# Reshaping a minibinder against an Avibacterium glycosyltransferase

The target is a glycosyltransferase family 2 protein from Avibacterium, possibly a single domain of it: MNSPLIAVITPTTGSVHLHQAIQSVAQQHYPHIQHLVIVDGPSSEAAAILDQYRHYVHLDVVQLPYNMGARTLDIGGGGGGGSPLLGHPAYGAGLFLAKGDWICFLDEDNWFSPEHIAYFTSILQQEKDNNFWIYALRNIVDQSGNQICRDDCESLGAWLGVTGHHLVDTNCYFLPRHLALRFGFAFYHPFMDRLLVQGLLQQSARICCTGEYTVNYRLGSRTDSVKAEFFLQGNMLMEKHYSKPFPWQRKS

The starting binder is a 67-residue minibinder: RDFLEEILENNTREEAFEAFMEIMKDAFDELEENGDSLSDEERKEIVYELIDIYNEFVELYEERFNR

Predicted structure:
């Protein structure tokens, strides 16, 4: 049985949280990883951090010539002013450069639990073909990295979230390369998260959830960032619609 | 460059953005079809060109439709 190469793409502008992101990928219980770090424009902060990890053989670093993430793009349609592009274009660049058979994404301020990739690969070993994609579930953490709650209300993949929409948080995907490339253009779209999951759901590919909460999603500090109350209240509302254990959770 | 200006001059706001997204989609389709024959350095050069094109489109689009 061949062990596939898995690319983990991480955009960065040099947050101190990048240390934890890099270390979490290095600590995975799966050895065949390309950790592709895309510096979104020149950054002395990112360079200083990345120099400390120059001995990590799985780590590939590419610096882009411009910072794209601070730009806004308002395409109309009632959203008000444009939103920042954030890490989206750097993810798109990473897809061009990734060598993995399977693609994961990791924001610089988030981190994976040590078993994250191993849960994905265990599902690969059970499947008869590669016509599927996988997603994990996420924990919600504060700025200090302390767990606030699980996300049982928004990033539920094939299950509708509390807002009545499907979502997979970008950090939660495990995509075969051909599906990641087919929808790679979405990373240049301001509504990337909706476009990507909608496109994936329309494919004939099967959808698997690990049922494991192996992504640690750090809430942003911006005024337009999602607040902890959204998840706490959303989780309570989901308890009105579903008996525990929730159907997306791993069964004993 | 000149095709970006043509897209913006000849289309509505919605049509111009969709036309540009088709260009980006075509780039990823070409990578899926033929990317295995490209070296790492060739891939980097393509990425840098696409980022330049995307950056220029964003500037021109914002000036034309959101001034």
């Amino acid at each position: 049985m061949n062990s596939p190469l898995i690319a983990v793409i991480t955009p960065t502008t040099g947050s101190v949280h990048l240390h934890q992101a890099i270390q979490s990928v290095a600590q995975q219980h799966y050895p065949h990883i390309q950790h592709l770090v895309i510096v979104d424009g020149p950054s002395s902060e990112a360079a200083a951090i990345l120099d400390q990890y120059r001995h990590y053989v799985h780590l590939d670093v590419v610096q882009l010539p411009y910072n794209m993430g601070a730009r806004t793009l308002d395409i109309g349609g009632g959203g008000g002013g444009g939103s920042p592009l954030l890490g989206h274009p750097a993810y798109g660049a990473g897809l061009f450069l990734a060598k993995g058979d399977w693609i994961c994404f990791l924001d610089e301020d988030n981190w994976f639990s040590p078993e994250h990739i191993a849960y994905f690969t265990s599902i690969l070993q059970q499947e008869k073909d590669n016509n599927f994609w996988i997603y994990a579930l996420r924990n919600i953490v504060d700025q200090s990295g302390n767990q606030i709650c699980r996300d049982d209300c928004e990033s539920l993949g094939a299950w509708l979230g509390v807002t009545g929409h499907h979502l997979v948080d970008t950090n939660c995907y495990f995509l075969p390369r051909h599906l990641a490339l087919r929808f790679g253009f979405a990373f240049y779209h301001p509504f990337m998260d909706r476009l990507l999951v909608q496109g994936l759901l329309q494919q004939s590919a099967r959808i698997c959830c690990t049922g494991e909460y192996t992504v640690n999603y750090r809430l942003g500090s911006r005024t337009d960032s999602v607040k902890a109350e959204f998840f706490l209240q959303g989780n309570m509302l989901m308890e009105k619609h579903y008996s525990k254990p929730f159907p997306w959770q791993r069964k004993s | 460059r000149d095709f970006l200006e043509e897209i913006l001059e000849n289309n509505t706001r919605e049509e111009a953005f969709e036309a540009f997204m088709e260009i980006m989609k075509d780039a990823f389709d070409e990578l899926e079809e033929n990317g295995d024959s490209l070296s790492d350095e060739e891939r980097k050069e393509i990425v840098y060109e696409l980022i330049d094109i995307y950056n220029e489109f964003v500037e021109l689009y914002e000036e034309r439709f959101n001034r």

The binder's second and third helices lay across a largely hydrophobic site. The target's Gly92, Leu95, Phe96, Leu181, Gly184, Phe185 and Tyr188 formed a helical pocket, flanked by a strand and loops running from Val62 to Gly76. All structures and binding effects here are model predictions, and experiments might show otherwise.

Each mutant was compared with the reference, the best design up to that point. Swaps always refer to binder residues.

Mutant 1. p.Ala27Lys/p.Glu32Lys was predicted to be neutral. Binder position 27 only grazed the target's Phe96, whether as alanine or lysine. At position 32, lysine kept glutamate's contact with the target's Leu181 and lost the one with His178. Tolerance of a charge reversal suggests that this rim position contributed little electrostatically.

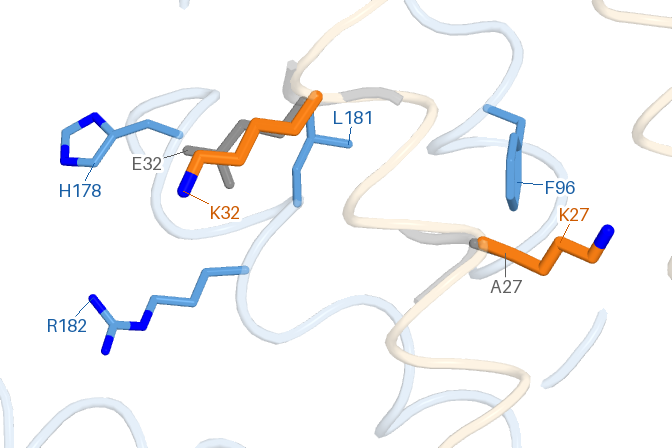
The p.Ala27Lys/p.Glu32Lys swaps beside target Phe96, His178 and Leu181, with old side chains in gray, new ones in orange and target residues in blue. Each close-up shows one of several predicted models, with close polar atoms joined by dashes; the text goes by what most predictions agree on, which may be fewer bonds.

Mutant 2. With p.Phe28Val/p.Lys44Arg/p.Glu59Asn, computed binding went down. The binder's Phe28 had spanned the helical pocket, whereas the short valine reached only the target's Gly184 and Phe185. Arg44 barely met the target, and Asn59 replaced a salt bridge to the target's Arg71 with a hydrogen bond. An underfilled pocket is a plausible cause, though the other swaps may have contributed.

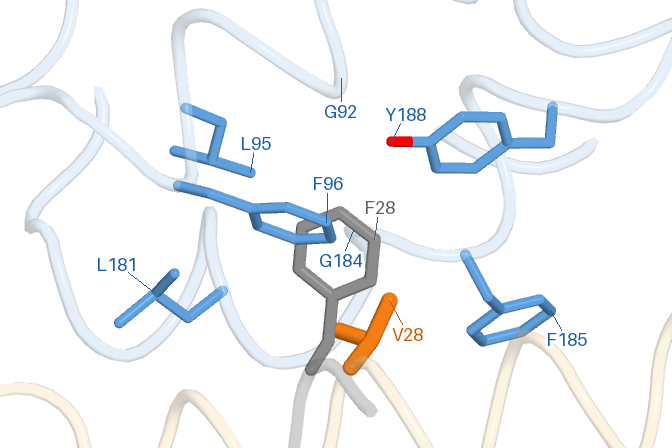
The p.Phe28Val swap among target Gly92, Leu95, Phe96, Gly184, Phe185 and Tyr188.

Mutant 3. p.Phe17Tyr/p.Lys44Asn underperformed in silico. Tyr17 kept phenylalanine's contacts with the target's Leu73, Ile75, His189 and Pro190, and added a hydrogen bond to the backbone of Tyr188. Asn44 lost touch with the target's Val62, while the binder's Arg13 and Glu62 gave up backbone hydrogen bonds to target Ile75 and Asp74. A new hydrogen bond need not yield a net gain.

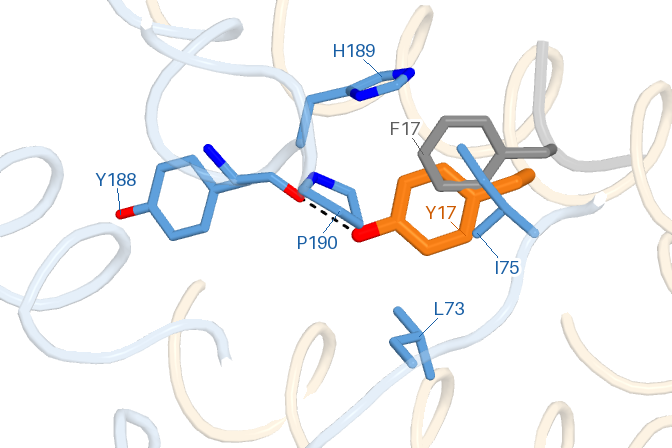
The p.Phe17Tyr swap near target Leu73, Ile75, Tyr188, His189 and Pro190.

Mutant 4. p.Phe28Arg/p.Asp40Gln/p.Arg43Gln was predicted to be strongly deleterious. The binder could not be placed reliably, so only the old contacts offer clues. Arginine brought a charge to the position that filled the hydrophobic pocket, where shedding water would probably be costly. The other swaps removed residues that had formed a salt bridge with the target's Lys99 and a hydrogen bond to its Phe96 backbone.

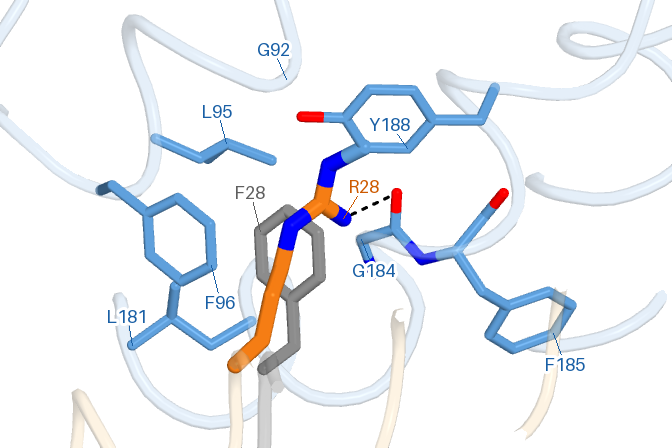
The p.Phe28Arg swap with target Leu95, Phe96, Leu181, Phe185 and Tyr188.

Mutant 5. The p.Phe28Leu/p.Tyr48Phe/p.Glu62Arg mutant was predicted to bind more weakly. Leucine, although hydrophobic, retained only the target's Phe185 and Tyr188 among the pocket contacts. Phe48 lacked the hydroxyl that had bonded to the backbone of target Gln63. Arg62 bonded to the target backbone at Ala70 and Thr72 instead of Asp74, and the binder's Arg13 also lost its backbone bonds. Any of these losses could have mattered.

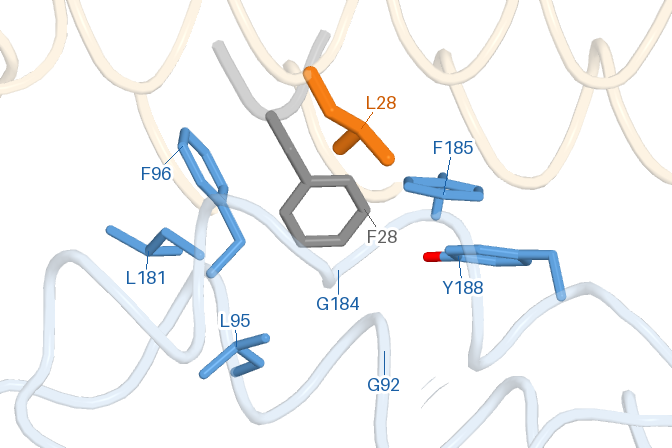
The p.Phe28Leu swap among target Leu95, Phe96, Leu181, Phe185 and Tyr188.

Mutant 6. Computed binding went down sharply with p.Lys25Leu/p.Phe28Lys/p.Glu62Lys. No dependable binding arrangement emerged. Lys25 had rested against the target's Phe185, Phe28 in the pocket, and Glu62 against the target's Leu73 and Asp74. As in mutant 4, a positive charge at the pocket position is the natural suspect, although it was not tested alone.

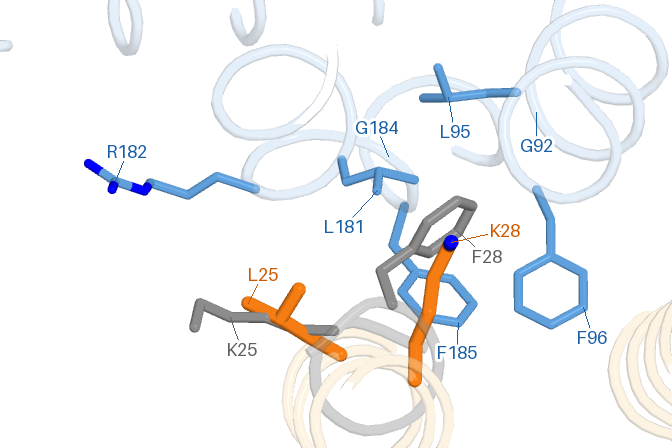
The p.Lys25Leu/p.Phe28Lys swaps near target Leu95, Phe96, Leu181 and Phe185.

Mutant 7. p.Arg13Phe/p.Lys44Phe was predicted to be very harmful. Arg13 had gripped a target loop through a salt bridge to Asp74 and hydrogen bonds to the backbone of Asp74 and Ile75. Phenylalanine can make neither kind of bond and simply leaned on Ile75. Phe44 added the target's Leu97 to its Val62 contact, but that extra hydrophobic surface apparently could not compensate.

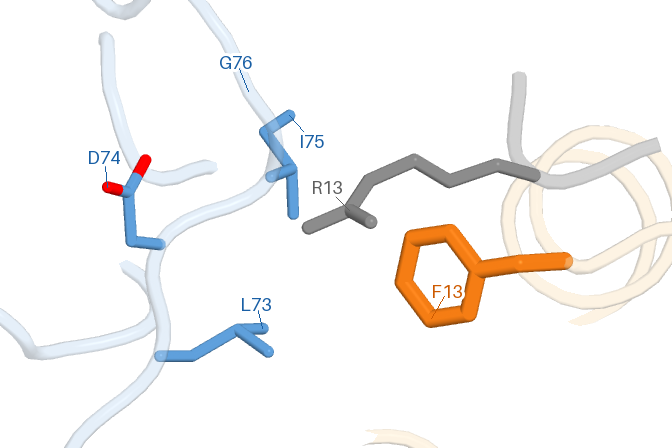
The p.Arg13Phe swap beside target Leu73, Asp74, Ile75 and Gly76.

Mutant 8. For p.Phe17Gln/p.Lys25Gln, the prediction was weaker binding. Both glutamines found hydrogen bonds to the target backbone, Gln17 at Ile75 and Gln25 around Leu181 to Phe185. However, Gln17 lost the ring's contacts with target Leu73, His189 and Pro190, and the binder's Met21 left target Tyr188 and His189. Polar bonds, which must compete with water, may have been a poor exchange for that packing.

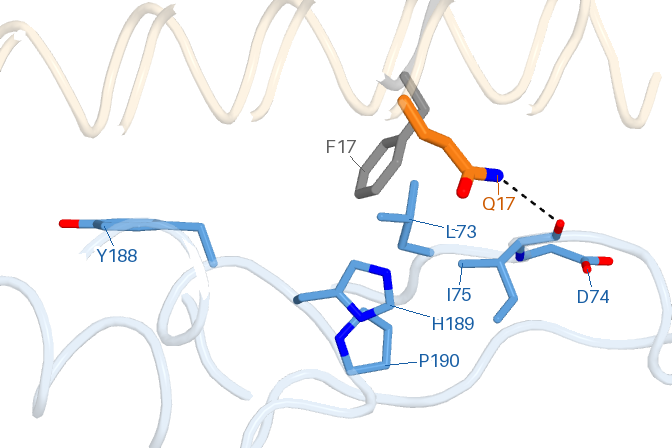
The p.Phe17Gln swap near target Leu73, Ile75, His189 and Pro190.

Mutant 9. p.Phe28Tyr/p.Arg43Lys outperformed the reference in silico. Tyr28 kept an aromatic ring against the target's Leu95, Phe96, Gly184 and Tyr188, and gained hydrogen bonds to the Gly92 backbone and to Tyr188. Lys43 lay against target Phe96 instead of bonding to its backbone, and remained near the like-charged Arg177. A pocket-filling ring with a satisfied hydroxyl is an attractive explanation, but the swaps were not separated. Both were carried forward in the new reference.

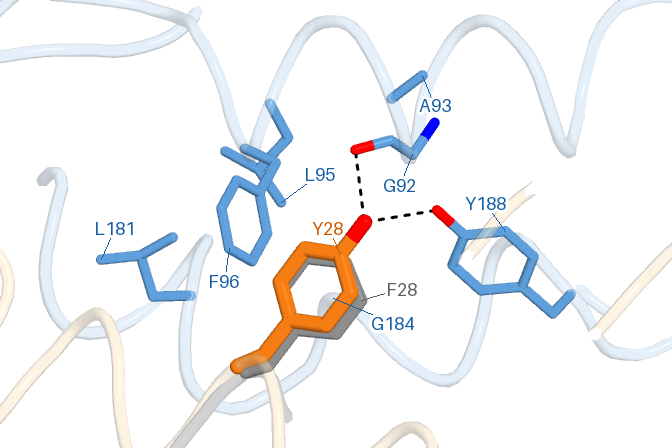
The p.Phe28Tyr swap among target Gly92, Leu95, Phe96, Gly184 and Tyr188.

Mutant 10. The p.Met21Gly/p.Tyr28Leu/p.Tyr48Arg mutant was predicted to bind far more weakly. Its placement on the target was uncertain. The swaps removed Met21 from target Tyr188 and His189, the tyrosine ring from the pocket, and Tyr48 from target Gln63 and Pro65. Glycine also tends to destabilize helices, so several losses may have compounded.

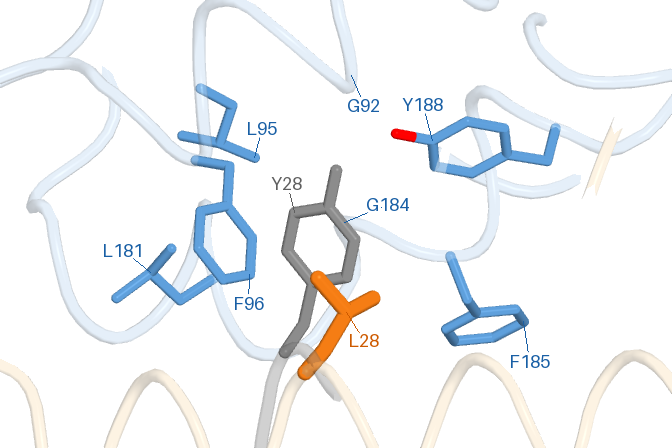
The p.Tyr28Leu swap, with the mutant laid onto the earlier design's pose, near target Gly92, Leu95, Phe96 and Tyr188.

Mutant 11. p.Phe17Val/p.Tyr48Leu/p.Tyr54Leu left computed binding essentially unchanged. Val17 touched the target's Leu73 and Ile75 but no longer His189 or Pro190, and Leu48 traded target Gln63 and Pro65 for Leu64. Leu54 lost tyrosine's bond to the target's Tyr188 backbone but stayed against Met68, Pro89 and Tyr188, reaching Leu86 in place of Leu85. Either these rings were dispensable, or gains and losses cancelled. The swaps were not kept.

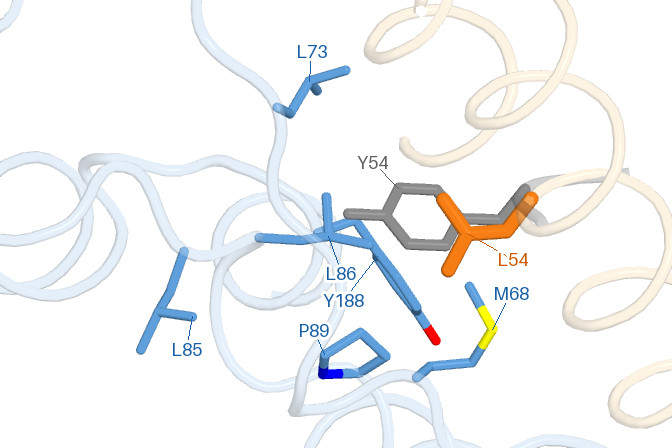
The p.Tyr54Leu swap among target Met68, Leu85, Leu86, Pro89 and Tyr188.

Mutant 12. p.Phe17Val/p.Tyr54Leu/p.Asn55His was predicted to be harmless, with no clear benefit. Val17 and Leu54 made the same contacts as in mutant 11. His55 gave up asparagine's hydrogen bond to the target's Arg71 and rested against Tyr66 and Met68. The binder's Arg13 also lost its salt bridge to target Asp74, suggesting that this charge pair was not essential. The reference stayed in place.

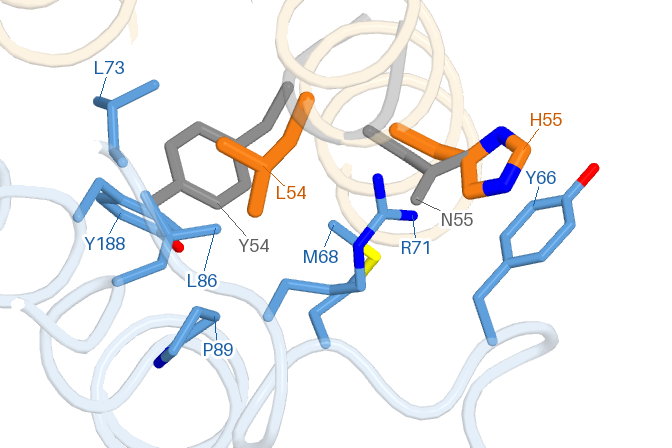
The p.Tyr54Leu/p.Asn55His swaps near target Tyr66, Met68, Arg71, Leu86 and Tyr188.

Mutant 13. Computed binding went down with p.Arg13Lys/p.Tyr61Ala. Lys13 preserved the positive charge and the bond to the target's Asp74 backbone, but lost the salt bridge and the Ile75 backbone bond. Ala61 touched target Leu73 without reaching Ile75 as tyrosine had. Both swaps loosened the hold on the same loop, which may explain the decline better than any single lost bond.

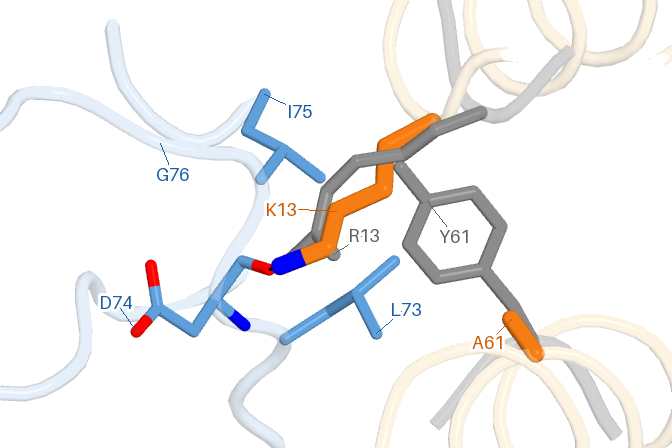
The p.Arg13Lys/p.Tyr61Ala swaps beside target Leu73, Asp74 and Ile75.

Mutant 14. p.Tyr28Met/p.Lys43Glu/p.Tyr54Pro underperformed badly in silico. Met28 lost tyrosine's hydrogen bonds and its contacts with the target's Leu95, Phe96 and Tyr188. Pro54 kept only target Tyr188 and probably strained the binder's third helix. Glu43 removed the like-charge pairing with target Arg177, but any benefit was hidden by the overall loss.

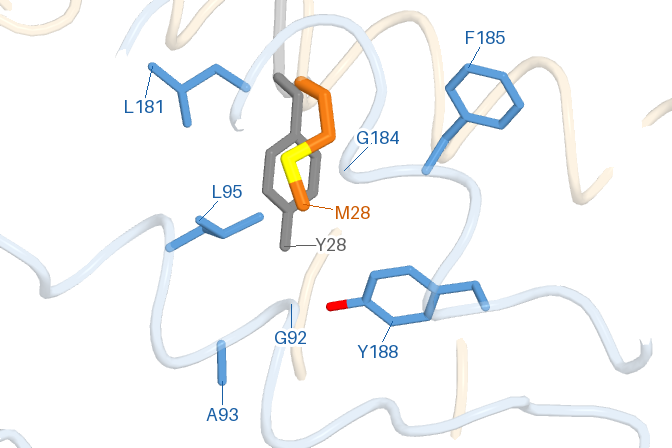
The p.Tyr28Met swap among target Gly92, Leu95, Leu181, Gly184 and Tyr188.

Mutant 15. The p.Arg1Met/p.Met24Phe/p.Tyr54Leu mutant was predicted to bind more tightly. Neither residue at position 1 made lasting contact with the target. Phe24 met the target's Phe185 and Tyr188 as methionine had, now ring against ring, and Leu54 again nestled among target Met68, Leu86, Pro89 and Tyr188. Since Leu54 had appeared in two neutral mutants, Phe24 is a plausible contributor, though its effect was not isolated. All three swaps entered the new reference.

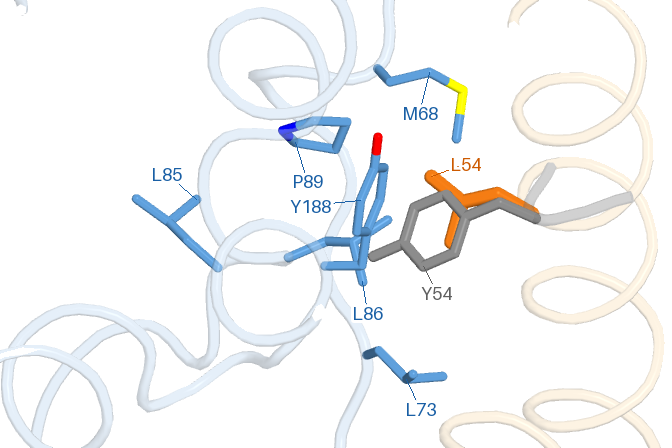
The p.Tyr54Leu swap with target Met68, Leu85, Leu86, Pro89 and Tyr188.

Mutant 16. p.Lys25Phe/p.Val58Ile was predicted to be neutral. Phe25 touched the target's Phe185 just as lysine had. Ile58 kept target Arg71 but lost valine's contacts with Leu73 and Leu86, while the binder's Glu59 gained a salt bridge to Arg71. Added hydrophobic bulk brought no evident advantage, and neither swap was retained.

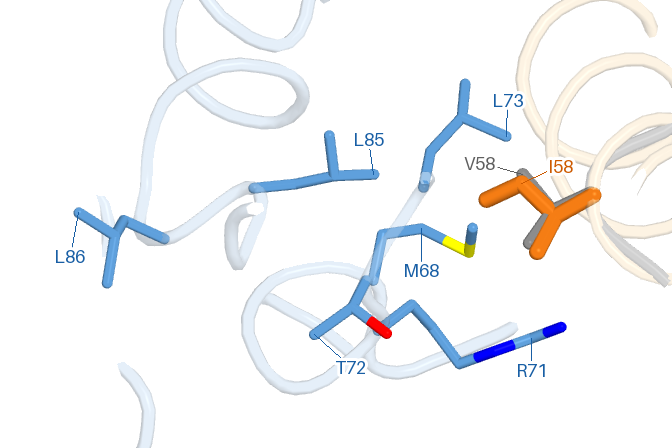
The p.Val58Ile swap near target Arg71, Leu73 and Leu86.

Mutant 17. With p.Lys25Met/p.Tyr28Ile/p.Lys44Trp, computed binding went down steeply. Met25 kept the contact with target Phe185, and Trp44 spread over target Val62, Leu64 and Leu97, where lysine had made little contact. Ile28 remained in the pocket but lost the target's Leu95, Tyr188 and the Gly92 backbone bond. Once again, a large drop accompanied the loss of the ring at binder position 28.

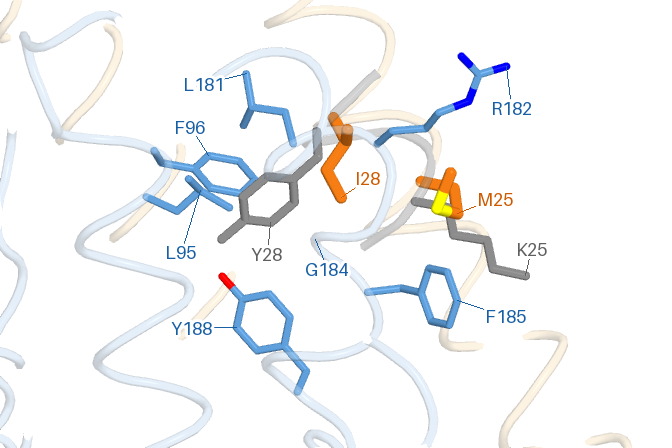
The p.Lys25Met/p.Tyr28Ile swaps among target Leu95, Phe96, Leu181, Phe185 and Tyr188.

The best design overall was mutant 15, carrying p.Arg1Met/p.Met24Phe/p.Phe28Tyr/p.Arg43Lys/p.Tyr54Leu. It outperformed the starting binder in silico, and its interface was modelled with confidence.

Its sequence is: MDFLEEILENNTREEAFEAFMEIFKDAYDELEENGDSLSDEEKKEIVYELIDILNEFVELYEERFNR

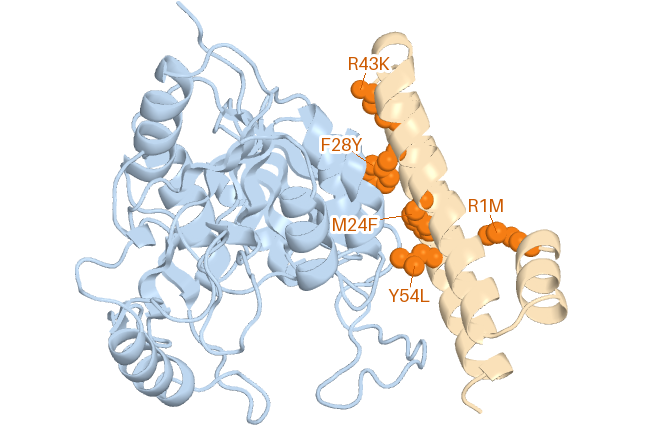
The whole final complex, with the target in pale blue, the binder in pale orange and side chains that differ from the start as orange spheres.

The predictions favor, above all, an aromatic ring at binder position 28, with tyrosine able to both fill the pocket and bond to the target's Gly92 and Tyr188. Every mutant with an aliphatic or charged residue there fared worse, although each carried other swaps. Around this anchor they favor hydrophobic cover: binder Phe24 and Met21 against target Tyr188, binder Leu54 near target Met68 and Pro89, and the untested Leu31, Ile46, Val47 and Leu50 around target Phe96.

At the target's Leu73 to Gly76 loop, the predictions favor binder Arg13 for backbone hydrogen bonding, supported by Tyr61 and Glu62. Binder position 17 appears to suit a nonpolar side chain, either phenylalanine or valine, while positions 25, 27 and 32 seem more permissive. The changes to avoid are those that accompanied weaker predicted binding: emptying or charging the pocket, putting glycine or proline into the contact helices, and giving up established packing for new hydrogen bonds. Extra bulk at binder position 44 did not rescue a design that had lost Arg13 or the ring at position 28.